Nanobody mutants against a Bacteroidota hemerythrin-like domain-containing protein

A loop phenylalanine, flanked by helices, marks the site on the target, a hemerythrin-like domain-containing protein from Bacteroidota. The binder is a 124-residue nanobody (VHH). All binding outcomes are computed from predicted structures, and nothing is measured.

Target: MKKLNQPPHSTFKNVNEDRRKFMKNGLFLSSFAGIAGLSLLSGCEDEAGEDVAPPEDLMREHGVLNRILLIYDTCRIHLYNGDSFNVSVLNNSANIIRNFIEDYHEKLEENYLFPRFENANVLTDLVGILRKQHLAGRNVTARIIQLANINSLTEEENARQMIELLQSFNNMYRPHEAREDTVLFPALRKIVSRNEFYALGEDFEKKERELFGQDGFEGIVEKVAALEKQLGIYDLSQFTPQILTD

Starting nanobody: QVQLQESGGGLVQPGSSLRLSCAASGFTFGRFAMHWVRQAPGKGPEWVSSINRNGDRTNYATSVKGRFSISRDNPSKTLYLQMNSLRPEDSAVYYCAAIPAWILSDDPSLFKYRGQGTQVTVSS

Computed backbone of the complex, before any changes:
């Protein structure tokens, strides 16, 4: 049997602490991410520090997306091979995509980030493509949710459509988020002032609390982990490659 | 036209063995999980056993575990149930049923195809 494509290698580390509370106490000036590992303090230190970076929040949310892309690949393979799995995992995963990615993360990009690039006339061709892809992704998610139930998937034609939907979603979003992470998000500092840059970060965290409460991101990560466990893909060590020999 | 046709039932004495067959046609047999379900007079259907699409995973109801063995032959599109150490309470009509292999369920309301059944009578 030919080996399938490996899951995406990019992941965010799981964070079990309420990062917003910790940063509001003002004793912690460093970040939890690599280059964005500079500590970010919220708006009460807006002139004193770089306590919240919008790209850091957006990129960790891409970590949620990446983990669901792996769930989608796993379910697609099961459907293709005819291996049984818990179909509710697809429904639950697609609802996380709808509620956390499409209705929250992408709305932050569309309402706050994309307009700044458009107004600055910077990367406008990329932003245009990203906007169209958000619309296409919402249409795909609507169809996934419609079909993600046992009664629908008992019909072989619906199972075939689901395979195509999951593949199309993943094929679009892998390059989509990679371009946001490597091109769009780093360019934000070049088109806004330092104060505006960190004010956006505070606005993003406020929106998260309003929509998901105090444990917004952490709660979503826990839900994703539970879905991975239901599929048997939570243990990361299973993805370590093994070199073939004669 | 899809067909599932059971055979091999009959009247036997307690302690006997019997082998049921289920011949399938009209669908891609190797993409379906297969089940045996039985129904005694005046009772609801009772799930008996299942086998995945390639035959390497099997499950059994507690009442038959250790006595019954499910198997399949995908080239001949045939499902089997070997029943050993038969008891009077095994008397029932036995049906084979099919569900797409990716659906994990033994709920009879979700089976896509089922046969007309074969009678097994174990008389003391």
């Amino acid at each position: 049997m030919k080996k399938l494509n490996q899951p995406p290698h990019s992941t965010f580390k799981n964070v079990n602490e309420d990062r917003r509370k910790f940063m509001k106490n003002g004793l912690f000036l460093s970040s939890f991410a690599g280059i964005a590992g500079l500590s970010l303090l919220s708006g009460c230190e807006d002139e004193a520090g770089e306590d919240v970076a919008p790209p850091e929040d957006l990129m960790r949310e891409h970590g949620v997306l990446n983990r669901i892309l792996l769930i989608y690949d796993t379910c697609r393979i099961h459907l293709y091979n005819g291996d049984s799995f818990n179909v509710s995992v697809l429904n639950n995963s697609a609802n996380i995509i709808r509620n956390f990615i499409e209705d929250y993360h992408e709305k932050l990009e569309e309402n706050y980030l994309f307009p700044r690039f458009e107004n600055a006339n910077v990367l406008t061709d990329l932003v245009g493509i990203l906007r169209k892809q958000h619309l296409a992704g919402r249409n795909v998610t609507a169809r996934i949710i419609q079909l993600a139930n046992i009664n629908s998937l008992t019909e072989e034609e619906n199972a075939r459509q689901m395979i195509e939907l999951l593949q199309s979603f993943n094929n679009m979003y892998r390059p989509h988020e990679a371009r946001e992470d490597t091109v769009l998000f780093p360019a934000l500092r070049k088109i806004v002032s330092r104060n505006e840059f960190y004010a956006l970060g505070e606005d993003f965290e406020k929106k998260e609390r309003e929509l998901f409460g105090q444990d917004g991101f952490e709660g979503i990560v826990e839900k994703v982990a539970a879905l991975e466990k239901q599929l048997g893909i939570y243990d990361l060590s299973q993805f370590t490659p093994q070199i073939l020999t004669d | 036209q899809v067909q599932l046709q059971e055979s091999g039932g009959g009247l036997v004495q307690p302690g006997s063995s019997l082998r049921l067959s289920c011949a399938a046609s009209g669908f891609t047999f190797g993409r379906f999980a297969m089940h045996w379900v039985r129904q005694a007079p005046g009772k609801g259907p009772e799930w008996v056993s299942s086998i995945n699409r390639n035959g390497d995973r099997t499950n059994y109801a507690t009442s038959v575990k250790g006595r019954f063995s499910i198997s399949r032959d995908n080239p001949s599109k045939t499902l089997y149930l070997q029943m050993n150490s038969l008891r009077p309470e095994d008397s029932a009509v036995y049906y084979c049923a099919a569900i797409p292999a990716w659906i994990l369920s033994d709920d009879p309301s979700l089976f896509k195809y089922r046969g007309q059944g074969t009678q097994v009578t174990v008389s003391s």

Numbering is sequential along each chain and follows no antibody scheme. The nanobody's third binding loop, CDR3, lies against the target loop carrying Phe85 and against helical target residues including Leu79, Ile150 and Leu153. CDR1 and CDR2 each contribute an arginine. Every mutant is made from and compared with the baseline, the best design so far.

1. Trp102Tyr alters a CDR3 residue that rests against target Leu79, Phe85, Glu156 and Ala159 and hydrogen-bonds to the Phe85 and Leu153 backbones. The mutant is predicted to bind better and becomes the baseline. Tyrosine keeps both bonds and sits among target Leu79, Gly82, Leu153 and Ala159. Binder Ile103 now reaches target Thr154, and binder Leu104 pairs backbones with Phe85, although binder Arg31 loses its Leu79 hydrogen bond and Glu156 salt bridge. The smaller ring may let CDR3 settle closer.

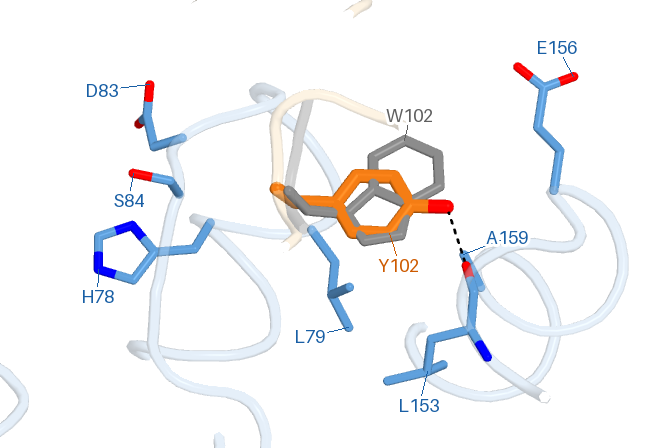
Trp102Tyr is shown with the old side chain gray, the new one orange and target residues, including Leu79, Leu153 and Ala159, blue. In every panel, a dashed line is a polar contact in that particular model; the text counts only contacts that most of the models share.

2. Phe32Tyr + Asp106Asn changes a CDR1 ring that grazes target Glu156 and a CDR3 residue with no lasting target contact. The result is a predicted gain, and both mutations carry forward. Tyr32 lies against Glu156 and hydrogen-bonds to it, while Asn106 stays unengaged. A hydroxyl suits an acidic partner, but neither mutation is tested alone, so the credit cannot be assigned.

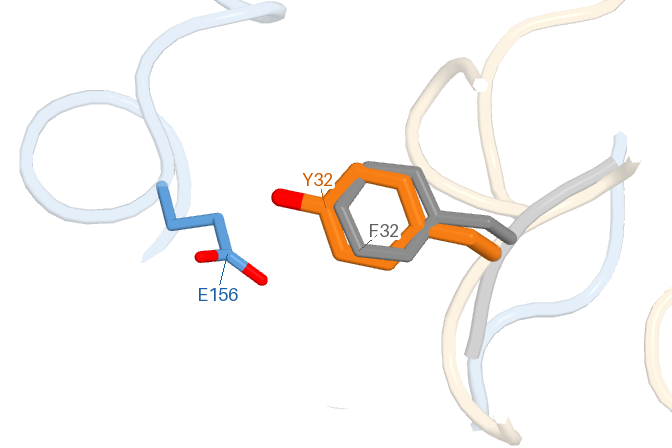
Phe32Tyr is shown with target Glu156.

3. Arg57Gly removes a CDR2 side chain that has no consistent contact with the target. Predicted binding is about the same, and the baseline stands. Glycine finds no partner either, suggesting that this position lies outside the interface.

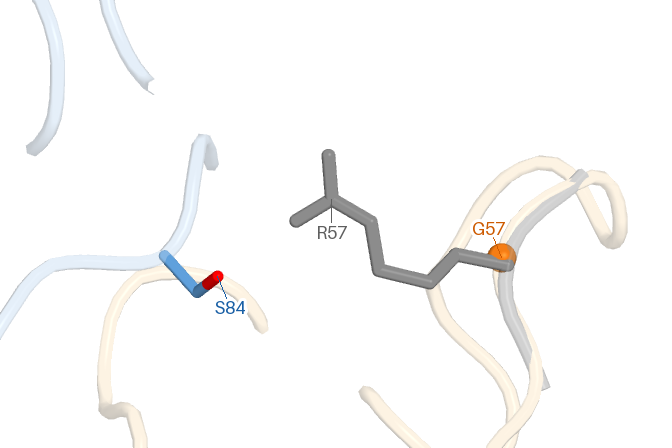
Arg57Gly is shown with target Ser84.

4. Arg53Glu + Tyr102Asn replaces a CDR2 arginine that hydrogen-bonds to the target's Asn81 backbone, along with the ring seated among target Leu79, Gly82, Leu153 and Ala159. By the model, this mutant is far less likely to bind, and it is dropped. It cannot be placed reliably, so its contacts are unknown. Glutamate cannot donate arginine's hydrogen bond, and asparagine lacks a broad nonpolar face; either change could be responsible.

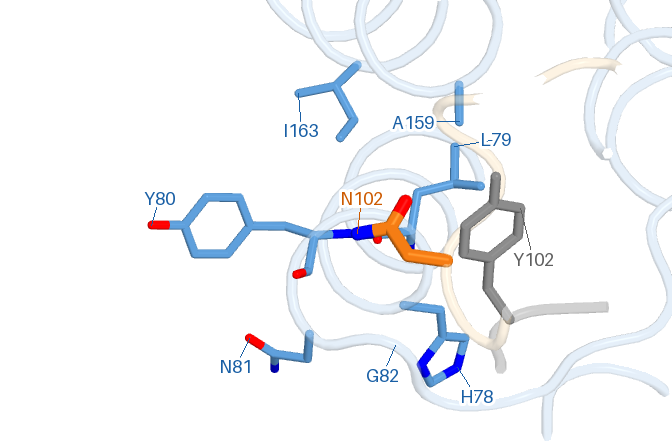
Tyr102Asn is laid onto the baseline pose, with target residues including Leu79, Gly82 and Ala159.

5. Tyr102Trp returns the larger ring to the position touching target Leu79, Gly82, Leu153 and Ala159. The modelled interaction gets weaker, so tyrosine stays. Tryptophan preserves both hydrogen bonds to the target backbone but gives up packing against Gly82 and Leu153, and binder Ile103 loses target Thr154. As in the first mutant, extra bulk appears to fit less well.

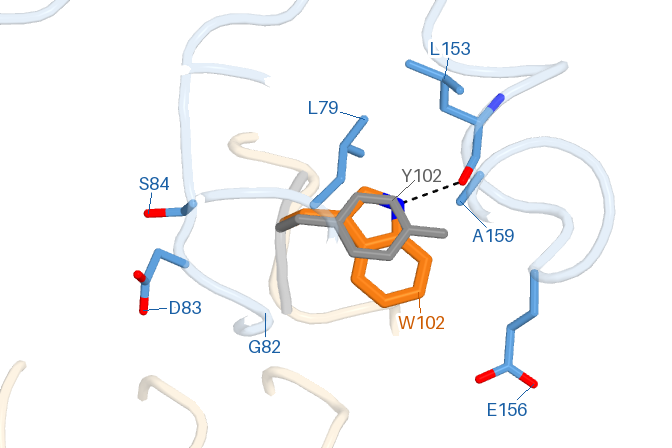
Tyr102Trp appears among target residues including Leu79, Gly82, Leu153 and Ala159.

6. Arg57Lys keeps the positive charge at a CDR2 position without a steady target partner. The prediction is essentially unchanged, and arginine is retained. Lysine also makes no lasting contact, which probably explains the indifference.

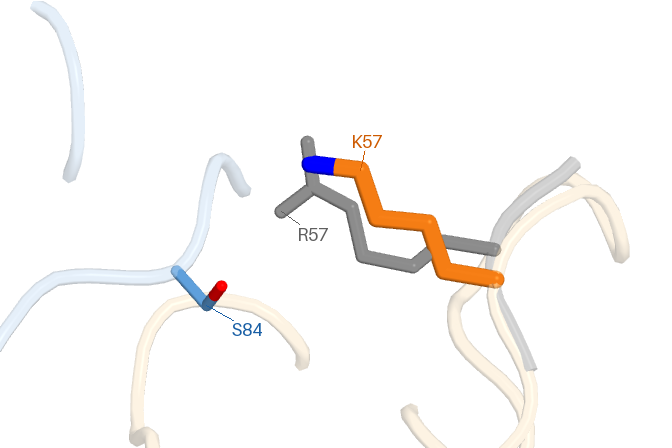
Arg57Lys is shown with target Ser84.

7. Arg31Gln + Ser105Arg changes a CDR1 residue hydrogen-bonded to the target's Tyr80 backbone and a CDR3 serine that brushes target Ile150. A large predicted loss follows, and neither mutation is kept. The model finds no dependable arrangement for the complex. The shorter glutamine may miss the backbone, or a bulky, charged arginine may fit poorly beside nonpolar Ile150, but the effects cannot be separated.

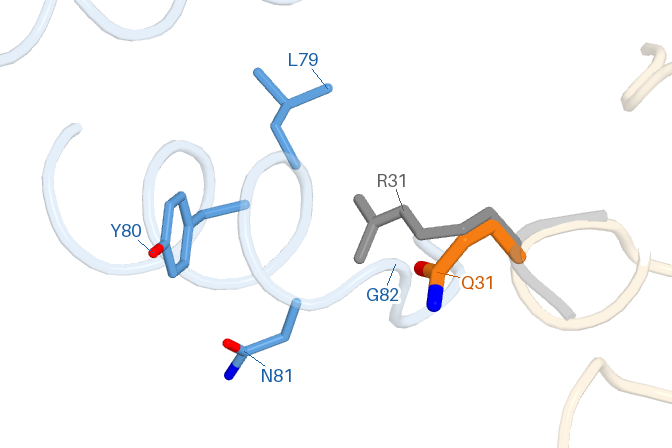
Arg31Gln is laid onto the baseline pose, with target Leu79, Tyr80, Asn81 and Gly82.

8. Leu110Val shortens a CDR3 side chain that leans on target Ile150. The modelled interaction gets stronger, and this mutant becomes the baseline. Valine touches the same residue, so the contacts do not explain the gain. Its compact, branched shape may suit the loop better.

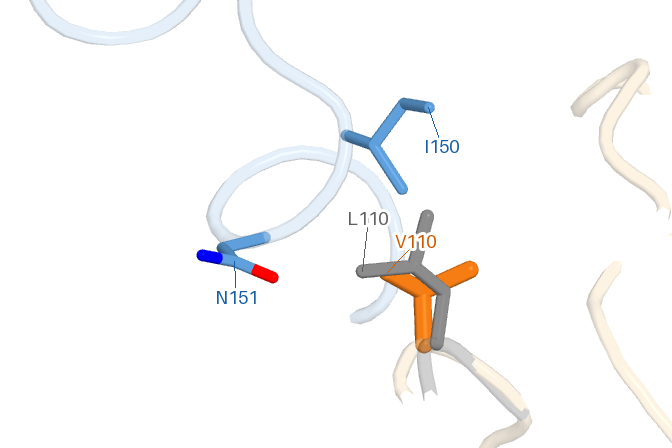
Leu110Val appears with target Ile150 and Asn151.

9. Arg57Lys is now made on the Val110 baseline, where the arginine still has no regular target contact. The mutant is predicted to bind about equally well and is not adopted. Lysine again stays clear of the target, consistent with a minor role for this position.

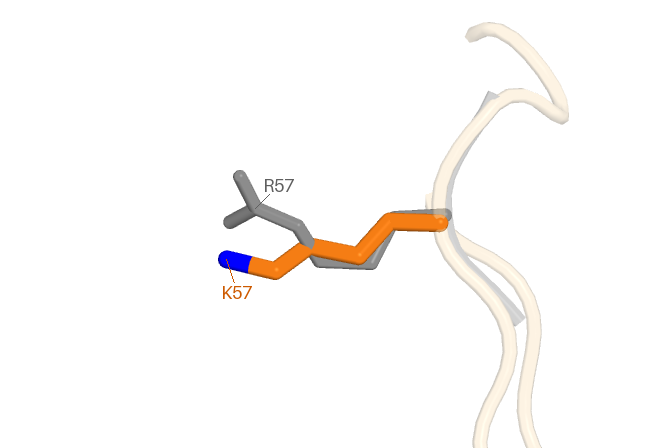
Arg57Lys is shown with no target residue near enough to draw.

10. Ser105Asn enlarges the CDR3 serine that only skims target Ile150. Modelled binding holds level, and serine remains. Asparagine does rest against Ile150, but a polar amide probably gains little from a hydrocarbon surface. An added contact need not improve a design.

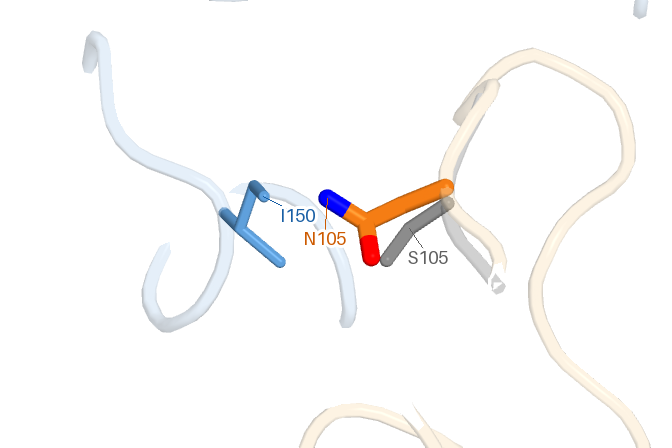
Ser105Asn is shown with target Ile150.

11. Tyr102Ser removes the CDR3 ring lying against target Leu79, Gly82, Leu153 and Ala159. The mutant is predicted to bind far worse and is set aside. Serine still touches Leu79 and Gly82 and keeps the backbone bond to target Phe85, but it loses Ala159 and both the packing and the hydrogen bond at Leu153. Binder Tyr32 also parts from target Glu156. The ring seems to bridge the two sides of the site, a span too long for serine.

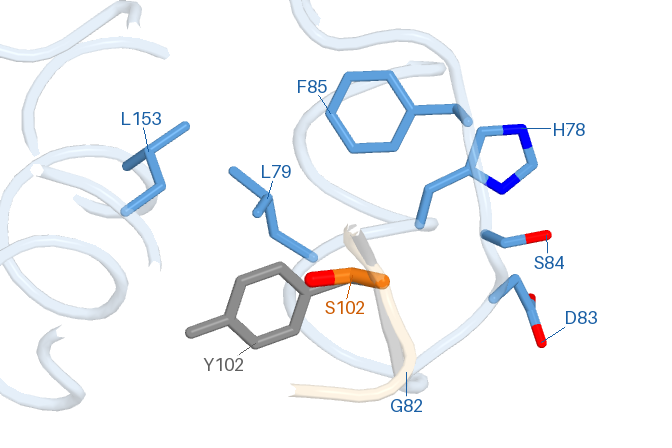
Tyr102Ser appears among target residues including Leu79, Gly82, Phe85 and Leu153.

12. Leu104Val trims a CDR3 residue that contacts target Ser84 and Phe85 and pairs backbones with the latter. There is no clear predicted gain or loss, so leucine stays. Valine keeps only the Ser84 contact. Binder Ala101 loses its backbone bond to Ser84, while binder Arg53 gains a hydrogen bond to the target's Gly82 backbone, perhaps in compensation.

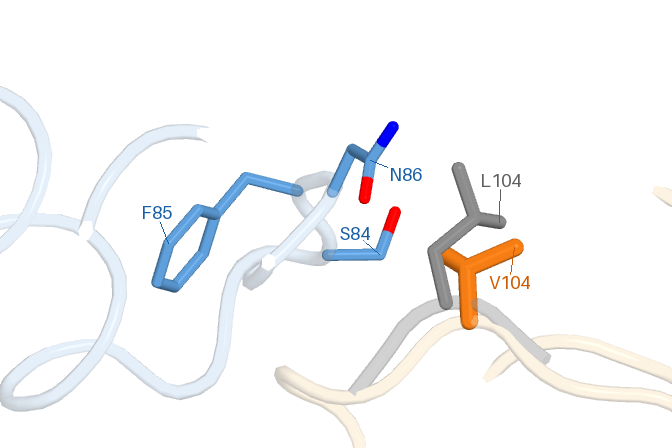
Leu104Val is shown with target Ser84, Phe85 and Asn86.

13. Leu104Ile shifts the branch point of the same leucine, which lies on target Ser84 and Phe85. By the model, the mutant is about as likely to bind, and the baseline is unchanged. Isoleucine touches both residues but lacks the backbone bond to Phe85. Binder Ala101 loses its contacts with target Gly82 and Ser84, and binder Arg53 again bonds to the Gly82 backbone. This region appears to accept several comparable arrangements.

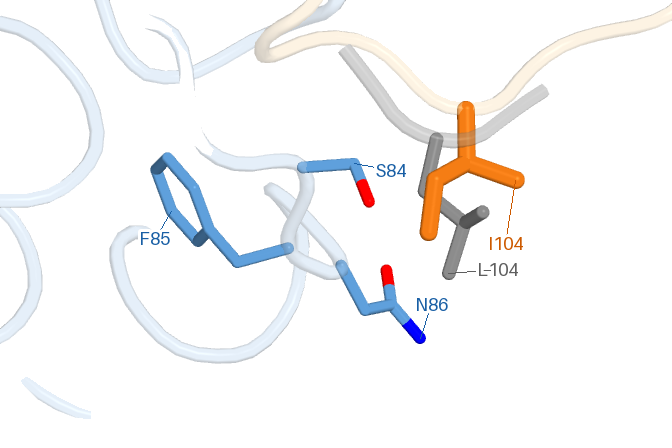
Leu104Ile appears with target Ser84, Phe85 and Asn86.

14. Tyr102Arg + Leu104Val replaces the ring among target Leu79, Gly82, Leu153 and Ala159 and the leucine against target Ser84 and Phe85. The predicted loss is large, and the mutant is discarded. No trustworthy placement emerges. Because Leu104Val alone makes little difference, arginine is the likely cause, presumably by bringing a flexible, charged chain into largely nonpolar surroundings.

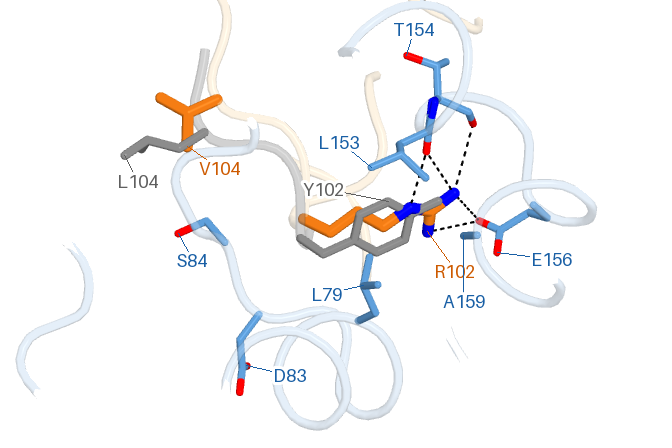
Tyr102Arg + Leu104Val is shown with target residues including Leu79, Ser84, Leu153 and Glu156.

The best design overall is Phe32Tyr + Trp102Tyr + Asp106Asn + Leu110Val. It is predicted to bind far better than the starting nanobody, and its interface is modelled with confidence.

Final nanobody: QVQLQESGGGLVQPGSSLRLSCAASGFTFGRYAMHWVRQAPGKGPEWVSSINRNGDRTNYATSVKGRFSISRDNPSKTLYLQMNSLRPEDSAVYYCAAIPAYILSNDPSVFKYRGQGTQVTVSS

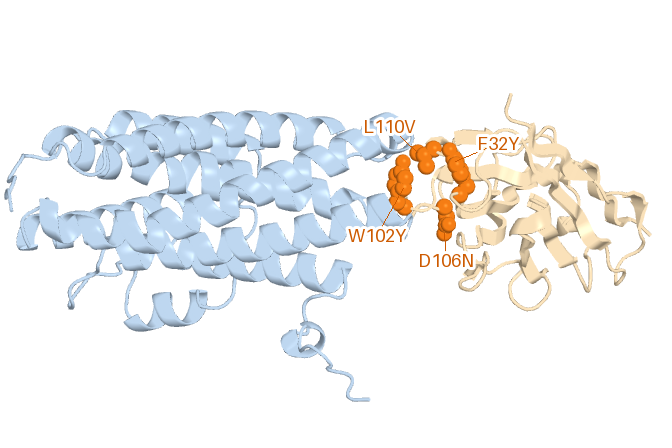
The final complex is shown with the target pale blue, the binder pale orange and side chains that differ from the start as orange spheres.

The predictions favor a binder centred on tyrosine at position 102, spanning target Leu79, Gly82, Leu153 and Ala159 and hydrogen-bonding to the Phe85 and Leu153 backbones. Nonpolar CDR3 residues surround it: Pro100 and Ile103 meet target Thr154, Ala101 meets target Gly82, and Ile103 and Val110 cover target Ile150. Valine is preferred to leucine at binder position 110, whereas leucine, isoleucine and valine serve about equally at 104.

Hydrogen-bond donors complete the favored interface. Binder Arg31, Arg53 and Lys112 reach the backbones of target Tyr80, Asn81 and Thr154, respectively, and binder Tyr32 meets target Glu156, although none is tested alone. Binder position 57 tolerates glycine or lysine, and 105 tolerates asparagine. The predictions disfavor tryptophan at 102, serine much more so, and probably arginine, along with the pairs Arg53Glu + Tyr102Asn and Arg31Gln + Ser105Arg.